# A nanobody against ATP synthase subunit C

The starting design is a nanobody that rests its CDR3 loop against helices of A-type ATP synthase subunit C (atpC) from Archaeoglobus fulgidus, with support from CDR1, CDR2 and the framework. All structures and binding effects here are computed predictions, not laboratory measurements.

Target: MITMIYKGNRAAWAYIVARTKVMKSRLLKPEDFRKLLNMEFDEIVRYIGETEYKKEIDELGYKFTGPRLLDHALYANLARTYRKLIEVSFGASKFLIMKYLEKWDVWNIINIIRGKMANVQPEVVDDILVPAGERDMDFWKTLLVKDIEEIVKSFEGTPYYEPLSKIGSEDMSKIEDGLYKVYYRELLKLNPSDFAMKLFLDFIKMEIDIRNVKTLLRLKAEDATPDEIMECTIPGGYELTEEELRKLAAMPIDEMIKALEGYWFWNDVQIEGKEVAAVEIEFDKVWIKTISKRASNYPLSILPVLQYIVLKKVEVDNLRVLGWGKYYGLPSEEIERQMVIL

Starting nanobody: QVQLQESGGGLVQAGGSLRLSCTTSGRTLYYYVFSWFRQAPGEEREFVGVINPSGGRTYYADSVKGRFTISRDNAKNTFYLQMNSLKTEDTAVYYCAAKYVYRFFMSPRFYDYWGQGTQVTVSS

Modelled complex:
Amino acid sequence: MITMIYKGNRAAWAYIVARTKVMKSRLLKPEDFRKLLNMEFDEIVRYIGETEYKKEIDELGYKFTGPRLLDHALYANLARTYRKLIEVSFGASKFLIMKYLEKWDVWNIINIIRGKMANVQPEVVDDILVPAGERDMDFWKTLLVKDIEEIVKSFEGTPYYEPLSKIGSEDMSKIEDGLYKVYYRELLKLNPSDFAMKLFLDFIKMEIDIRNVKTLLRLKAEDATPDEIMECTIPGGYELTEEELRKLAAMPIDEMIKALEGYWFWNDVQIEGKEVAAVEIEFDKVWIKTISKRASNYPLSILPVLQYIVLKKVEVDNLRVLGWGKYYGLPSEEIERQMVIL
Amino acid sequence: QVQLQESGGGLVQAGGSLRLSCTTSGRTLYYYVFSWFRQAPGEEREFVGVINPSGGRTYYADSVKGRFTISRDNAKNTFYLQMNSLKTEDTAVYYCAAKYVYRFFMSPRFYDYWGQGTQVTVSS
């Protein structure tokens, strides 16, 4: 089935890559962020209103103000962008794009449940929903008005039911890890039937490594046991195999950090030894550098498309840091420290 | 199981001062960023201020700069919010929160641990 869909259509890859290059050309450049760092919040919103985000800013500006306008516009644009990628794709590229973007179903589930637990109004959670997976916005809006038990029931018969059934008996962070574990497990069931599928699966495995190193550092900082750490990590990493993770989880945190120097993701990382919690940005930079190099090595493949998907999310995150930081009056240097540029 | 517990809230006249405390129990949160948020009735939780793991960097919302000071005592697993020159606009439930992930600390989204909140009421 997948092999037949994916077979030998260089014109299909050339088409989606060409469409993706046009979309990528509209991403904000480093010089745009340098300008934005010198602006106040309202100026930032106006500047963004003259970019790819114009449609969302124009449509939402009558209803929302402040950080809510920004969050809603950014996530609505992200959703529209991802749905456009699906719309203009076909065959194997559409299949892989849809499979990868299913992670946004996990995003939506997590935010709806966290909102319910924190007694956040449904309208506020709606601001950040990204209907880019298999389920549409109508489905997600229906969940916003359900209680947690009804939400969990909505996923009966899906692999996501198992981690969701543990709400109330486990910490929410473990539920989140479980949901992503299901997402990646289902992706790793795809067979590496040809080179293009191998490129996709290798990308997924490297993404798992990045996620697992963050989980490992987080849980070591909480003094979690090795068994607790292994329960929250995702099997199937590129270099962080289950055996390697078990060894690392058993080490004291300082010794573990030194051992991490031997993995693919460490060569370009700049980490101050005292601020383990600040390393997320360094791993995000390494990931962006890595996917960009691989995409340039395989320019007629799924990799340029996956690169764009990641870069668009990074841009949305950077704009959120800018907007929220300026709204609360953070120094520009601190705002820039939280951004992933390059 | 990690728990955060706020204390020190109450009623105070405008111009007065209060000191809030947040004590952690369970696992050590030495590497965590700690923040204070507040929520007035009918409003969303808003960022008040943050202190990094080492205690060397603090940031405050513009609405409280110069009036509020955050500190931490890692030996006691306790975090403080000193509130001076209080205004009626400062009336809210104040929450202590802890986050491992450094990024996005002004947003209340995805904080790992929250306290139950303590009421601060500033009368005119």

Numbering runs sequentially along each chain, without an antibody scheme. In CDR3, Phe104, Phe105 and Met106 cover a hydrophobic stretch of the target that includes Val321, Trp324, Tyr328 and Leu330. Further along the loop, Arg109 and Phe110 meet target Ile128 and Trp107. Each round modifies the best design so far, called the reference.

## The CDR1 edge

Round 1 changes tyrosine 30 to arginine, and predicted binding stays about the same. The tyrosine has no stable partner, while arginine forms a salt bridge with target Asp223. Binder Arg27 loses its bridge to target Glu228, however, which may cancel the gain. Tyrosine stays.

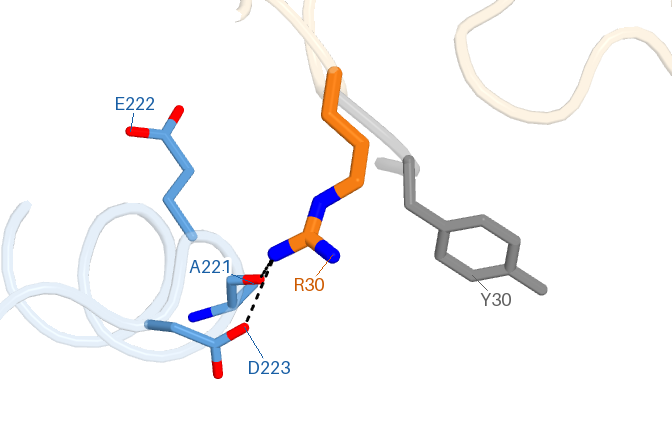
Tyrosine 30 (gray) to arginine (orange), with target Ala221, Glu222 and Asp223 in blue. Throughout, dashed lines are the polar contacts of just the one model drawn; the description keeps to bonds found in a majority of the models.

## CDR3 and its neighboring loops

Round 2 changes arginine 109 to methionine, which is predicted to strengthen binding. Arginine touches only target Ile128, whereas methionine also reaches Asn111, Val120, Val124 and Val125. This largely nonpolar patch probably suits an uncharged, hydrophobic side chain. The variant becomes the reference.

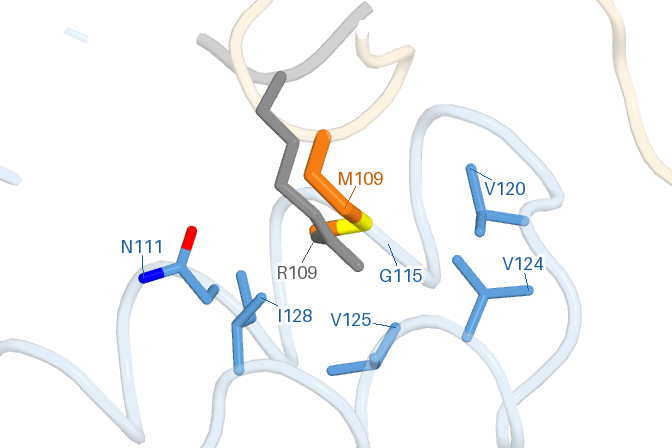
Arginine 109 to methionine, near target Val120, Val124, Val125 and Ile128.

Round 3 takes tyrosine 59 to arginine in CDR2 and phenylalanine 110 to arginine. The calculation strongly disfavors the pair, and it is dropped. In the reference, Tyr59 lies against target Leu330 and Pro331 and hydrogen bonds to Glu334, while Phe110 touches target Trp107 and Arg320. The variant cannot be placed reliably, so its contacts are unknown.

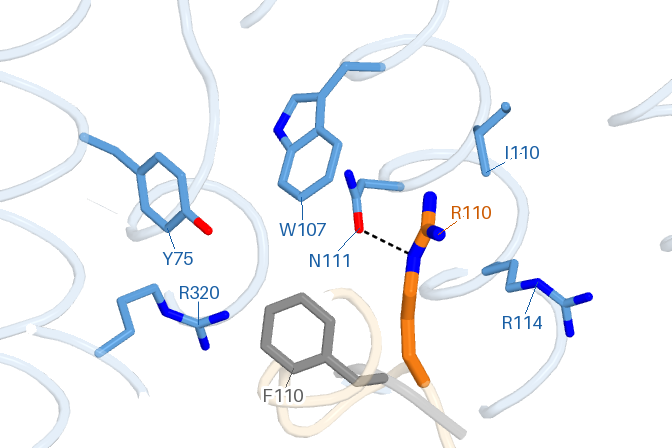
Phenylalanine 110 to arginine, with target Trp107, Arg114 and Arg320.

Round 4, serine 54 to histidine in CDR2 with methionine 106 to valine, is expected to give a weaker binder. Histidine makes fuller contact with target Glu275, but binder Asn52 loses its hydrogen bond there. The shorter valine keeps target Trp324 and Tyr328 but misses Leu330. Either loss could matter, and neither change is kept.

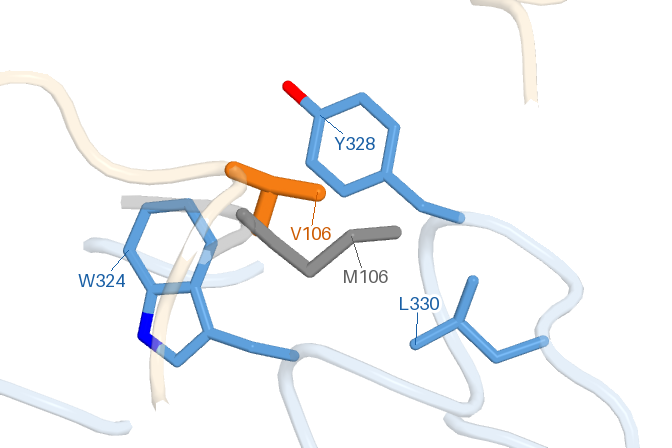
Methionine 106 to valine, beside target Trp324, Tyr328 and Leu330.

Round 5 combines tyrosine 32 to glutamine in CDR1 with methionine 106 to leucine, and is predicted to improve binding. Glutamine gives up tyrosine's hydrogen bond to target Glu222. Leucine retains target Trp324, Tyr328 and Leu330, perhaps covering them with less flexibility than methionine, though the effects of the two changes cannot be separated. Both carry forward.

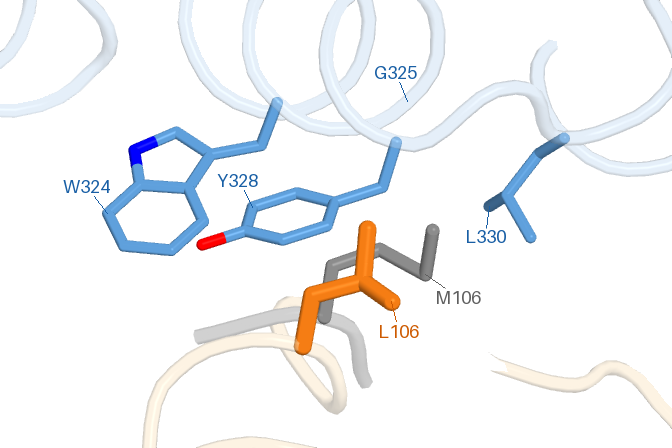
Methionine 106 to leucine, beside target Trp324, Tyr328 and Leu330.

Round 6 changes phenylalanine 104 to histidine and methionine 109 to glutamine, which is predicted to weaken binding greatly. Histidine loses target Val321, and glutamine leaves target Val120 and Val125 for Val124 and Ile128. Both hydrogen bond to target Arg320, but polar bonds apparently do not repay the lost hydrophobic contact. The reference stands.

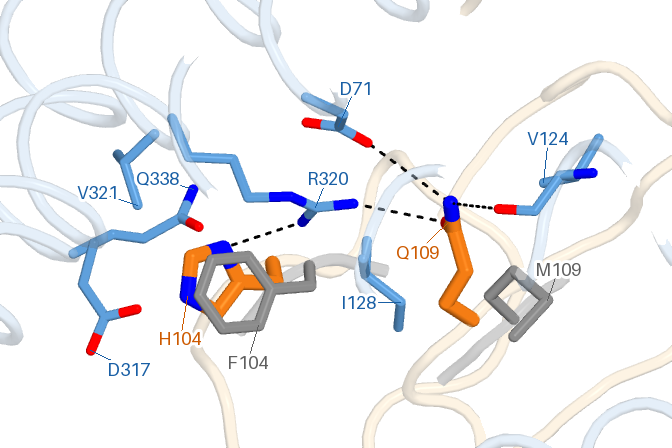
Phenylalanine 104 to histidine and methionine 109 to glutamine, with target Val124, Arg320 and Val321.

## The CDR2 edge

Round 7 changes arginine 57 to aspartate, with little predicted effect on binding. Arginine forms salt bridges with target Glu275 and Glu334 but sits near the positive Arg337. Aspartate makes no lasting contact, so attraction and repulsion may disappear together. Arginine remains.

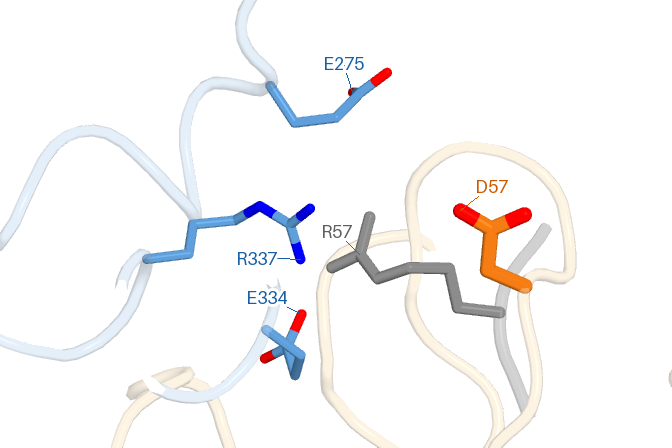
Arginine 57 to aspartate, with target Glu275, Glu334 and Arg337.

## Along CDR3, with CDR1 nearby

Round 8 pairs phenylalanine 104 to tryptophan with methionine 109 to valine. The result is expected to be a much weaker binder and is set aside. Tryptophan keeps phenylalanine's partners, while valine holds target Asn111 and Val120 but loses Gly115 and Val125. Binder Leu106 also slips off target Leu330. The larger ring may disturb the loop, or valine may be too short.

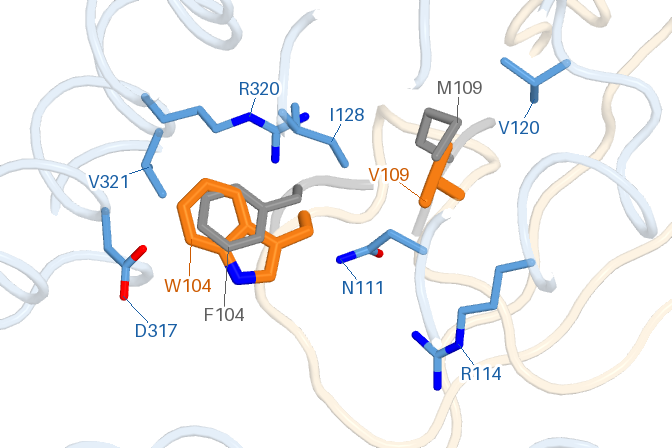
Phenylalanine 104 to tryptophan and methionine 109 to valine, with target Val120, Arg320 and Val321.

Round 9, tyrosine 31 to valine with methionine 109 to isoleucine, is favored by the calculation and becomes the reference. Valine gives up tyrosine's contact with target Ala221, while neighboring binder Tyr30 gains target Leu219. Isoleucine leaves target Asn111, Gly115 and Val120 to sit against Val125 and Ile128. Its branched shape may fit these aliphatic residues well, but the CDR1 change could equally be responsible.

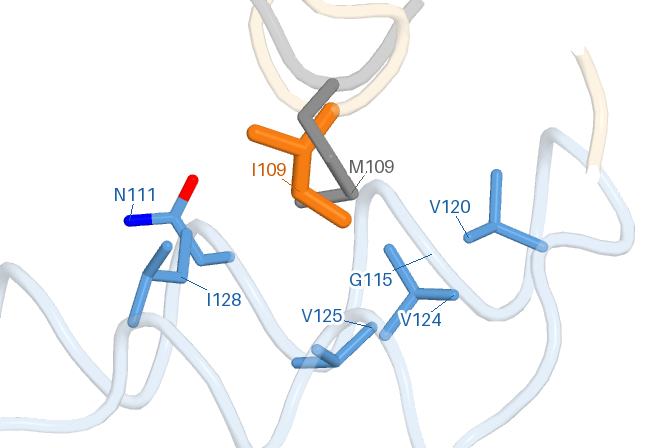
Methionine 109 to isoleucine, near target Val120, Val125 and Ile128.

Round 10 changes arginine 103 to glutamine and phenylalanine 105 to asparagine, and is predicted to impair binding severely. Arg103 rests on target Ile281 and hydrogen bonds to the Gln338 backbone, while Phe105 covers target Leu330, Glu334 and Gln338. In the variant the nanobody shifts: glutamine moves to target Asp317 and Val321, and asparagine only grazes Arg320 and Trp324. The original pair, which probably positions the loop, stays.

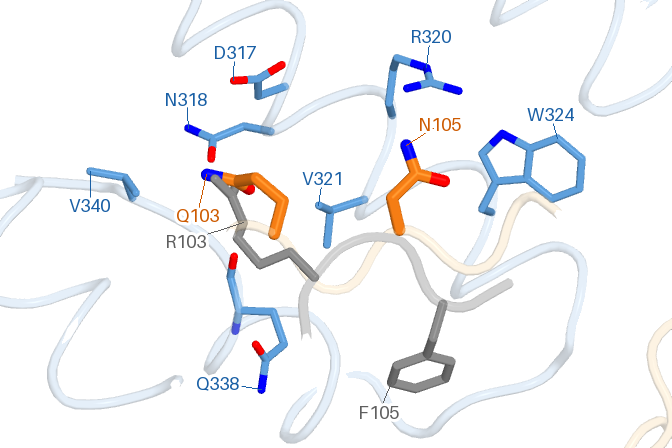
Arginine 103 to glutamine and phenylalanine 105 to asparagine, with target Asp317, Trp324 and Gln338.

Round 11 takes phenylalanine 104 to arginine and leucine 106 to tyrosine. The calculation heavily disfavors this, so the reference holds. The old side chains cover target Val321, Trp324 and Tyr328, but no dependable placement emerges for the new ones. Repulsion from target Arg320 and crowding by tyrosine are only guesses.

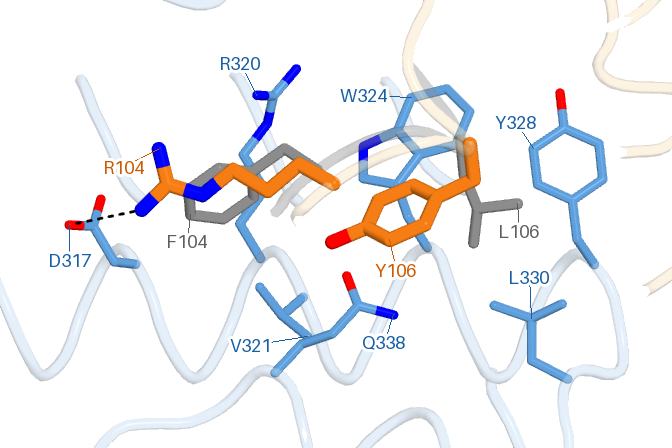
Phenylalanine 104 to arginine and leucine 106 to tyrosine, with target Arg320, Trp324 and Tyr328.

In round 12, arginine 103 to valine and phenylalanine 105 to tyrosine are together predicted to weaken binding sharply. Valine loses the hydrogen bond to the target's Gln338 backbone. The nanobody moves, and tyrosine lands on target Arg320, Val321 and Trp324, away from Leu330. Keeping an aromatic ring seems insufficient to hold the loop, and both changes are discarded.

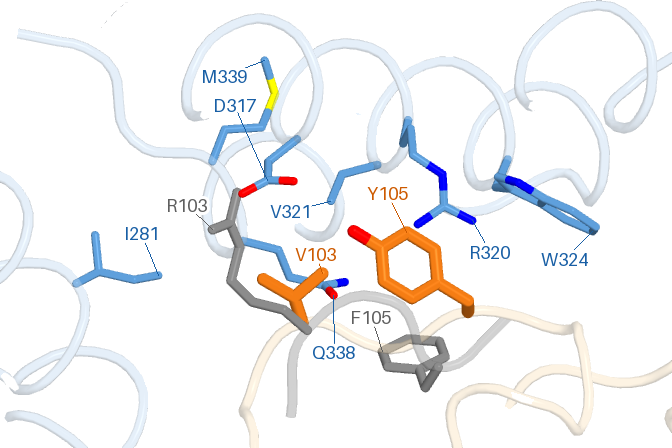
Arginine 103 to valine and phenylalanine 105 to tyrosine, with target Val321, Trp324 and Gln338.

Round 13 changes phenylalanine 105 to leucine and phenylalanine 110 to glutamate, which is predicted to impair binding. Leucine retains only target Gln338. Glutamate forms a salt bridge with target Arg320 but abandons Trp107 and Ile128. The charge pair seems not to make up for the lost packing, and both phenylalanines stay.

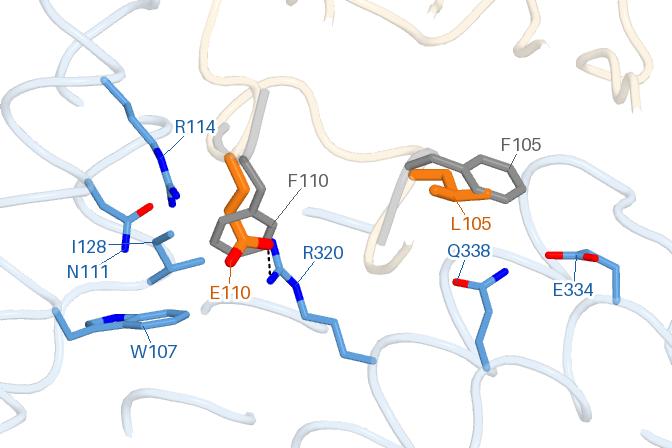
Phenylalanine 105 to leucine and phenylalanine 110 to glutamate, with target Trp107, Arg320 and Gln338.

## The tip of CDR2

Round 14 changes serine 54 to tyrosine, and the calculation has no clear preference. Serine has no consistent partner and tyrosine merely brushes target Ala221 and Glu222, probably burying little surface. Serine is kept.

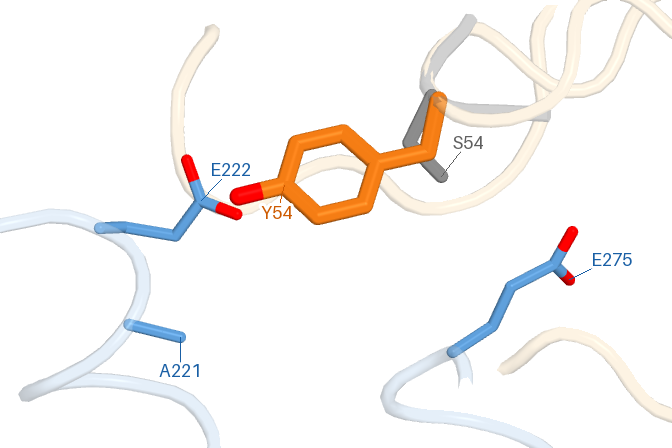
Serine 54 to tyrosine, with target Ala221, Glu222 and Glu275.

## The whole interface

The best design comes from round 9. It carries Val31, Gln32, Leu106 and Ile109, and is expected to be a much stronger binder than the start, with a confidently modelled interface.

Final nanobody: QVQLQESGGGLVQAGGSLRLSCTTSGRTLYVQVFSWFRQAPGEEREFVGVINPSGGRTYYADSVKGRFTISRDNAKNTFYLQMNSLKTEDTAVYYCAAKYVYRFFLSPIFYDYWGQGTQVTVSS

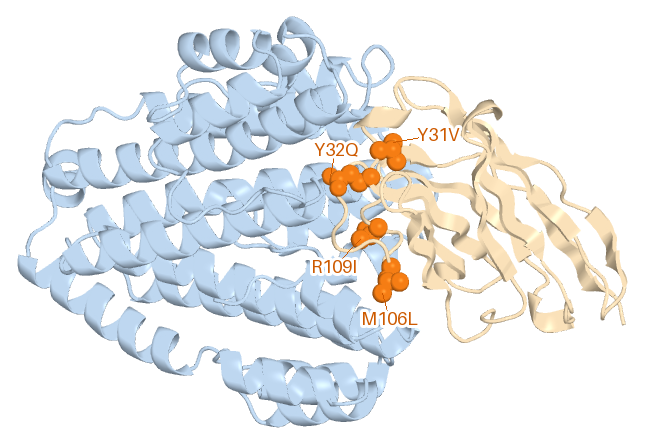
The final complex, with the target pale blue, the binder pale orange and side chains that differ from the start as orange spheres.

The predictions favor a largely hydrophobic CDR3. The clearest evidence is at binder position 109, where methionine alone improves on arginine against the target patch around Val125 and Ile128, and isoleucine serves in the best design. Paired changes, harder to assign, support Phe104 on target Val321, Phe105 on target Leu330, Leu106 on target Trp324 and Tyr328, and Phe110 on target Trp107. They also support keeping binder Arg103 and Tyr59, which combine packing with hydrogen bonds.

The calculation disfavors variants that put polar or charged residues at those hydrophobic positions, even when new hydrogen bonds or salt bridges form. Size appears to matter too, since variants with tryptophan at 104 or valine at 106 or 109 fall behind. At binder positions 30, 54 and 57, on the rim, the changes tried make little predicted difference.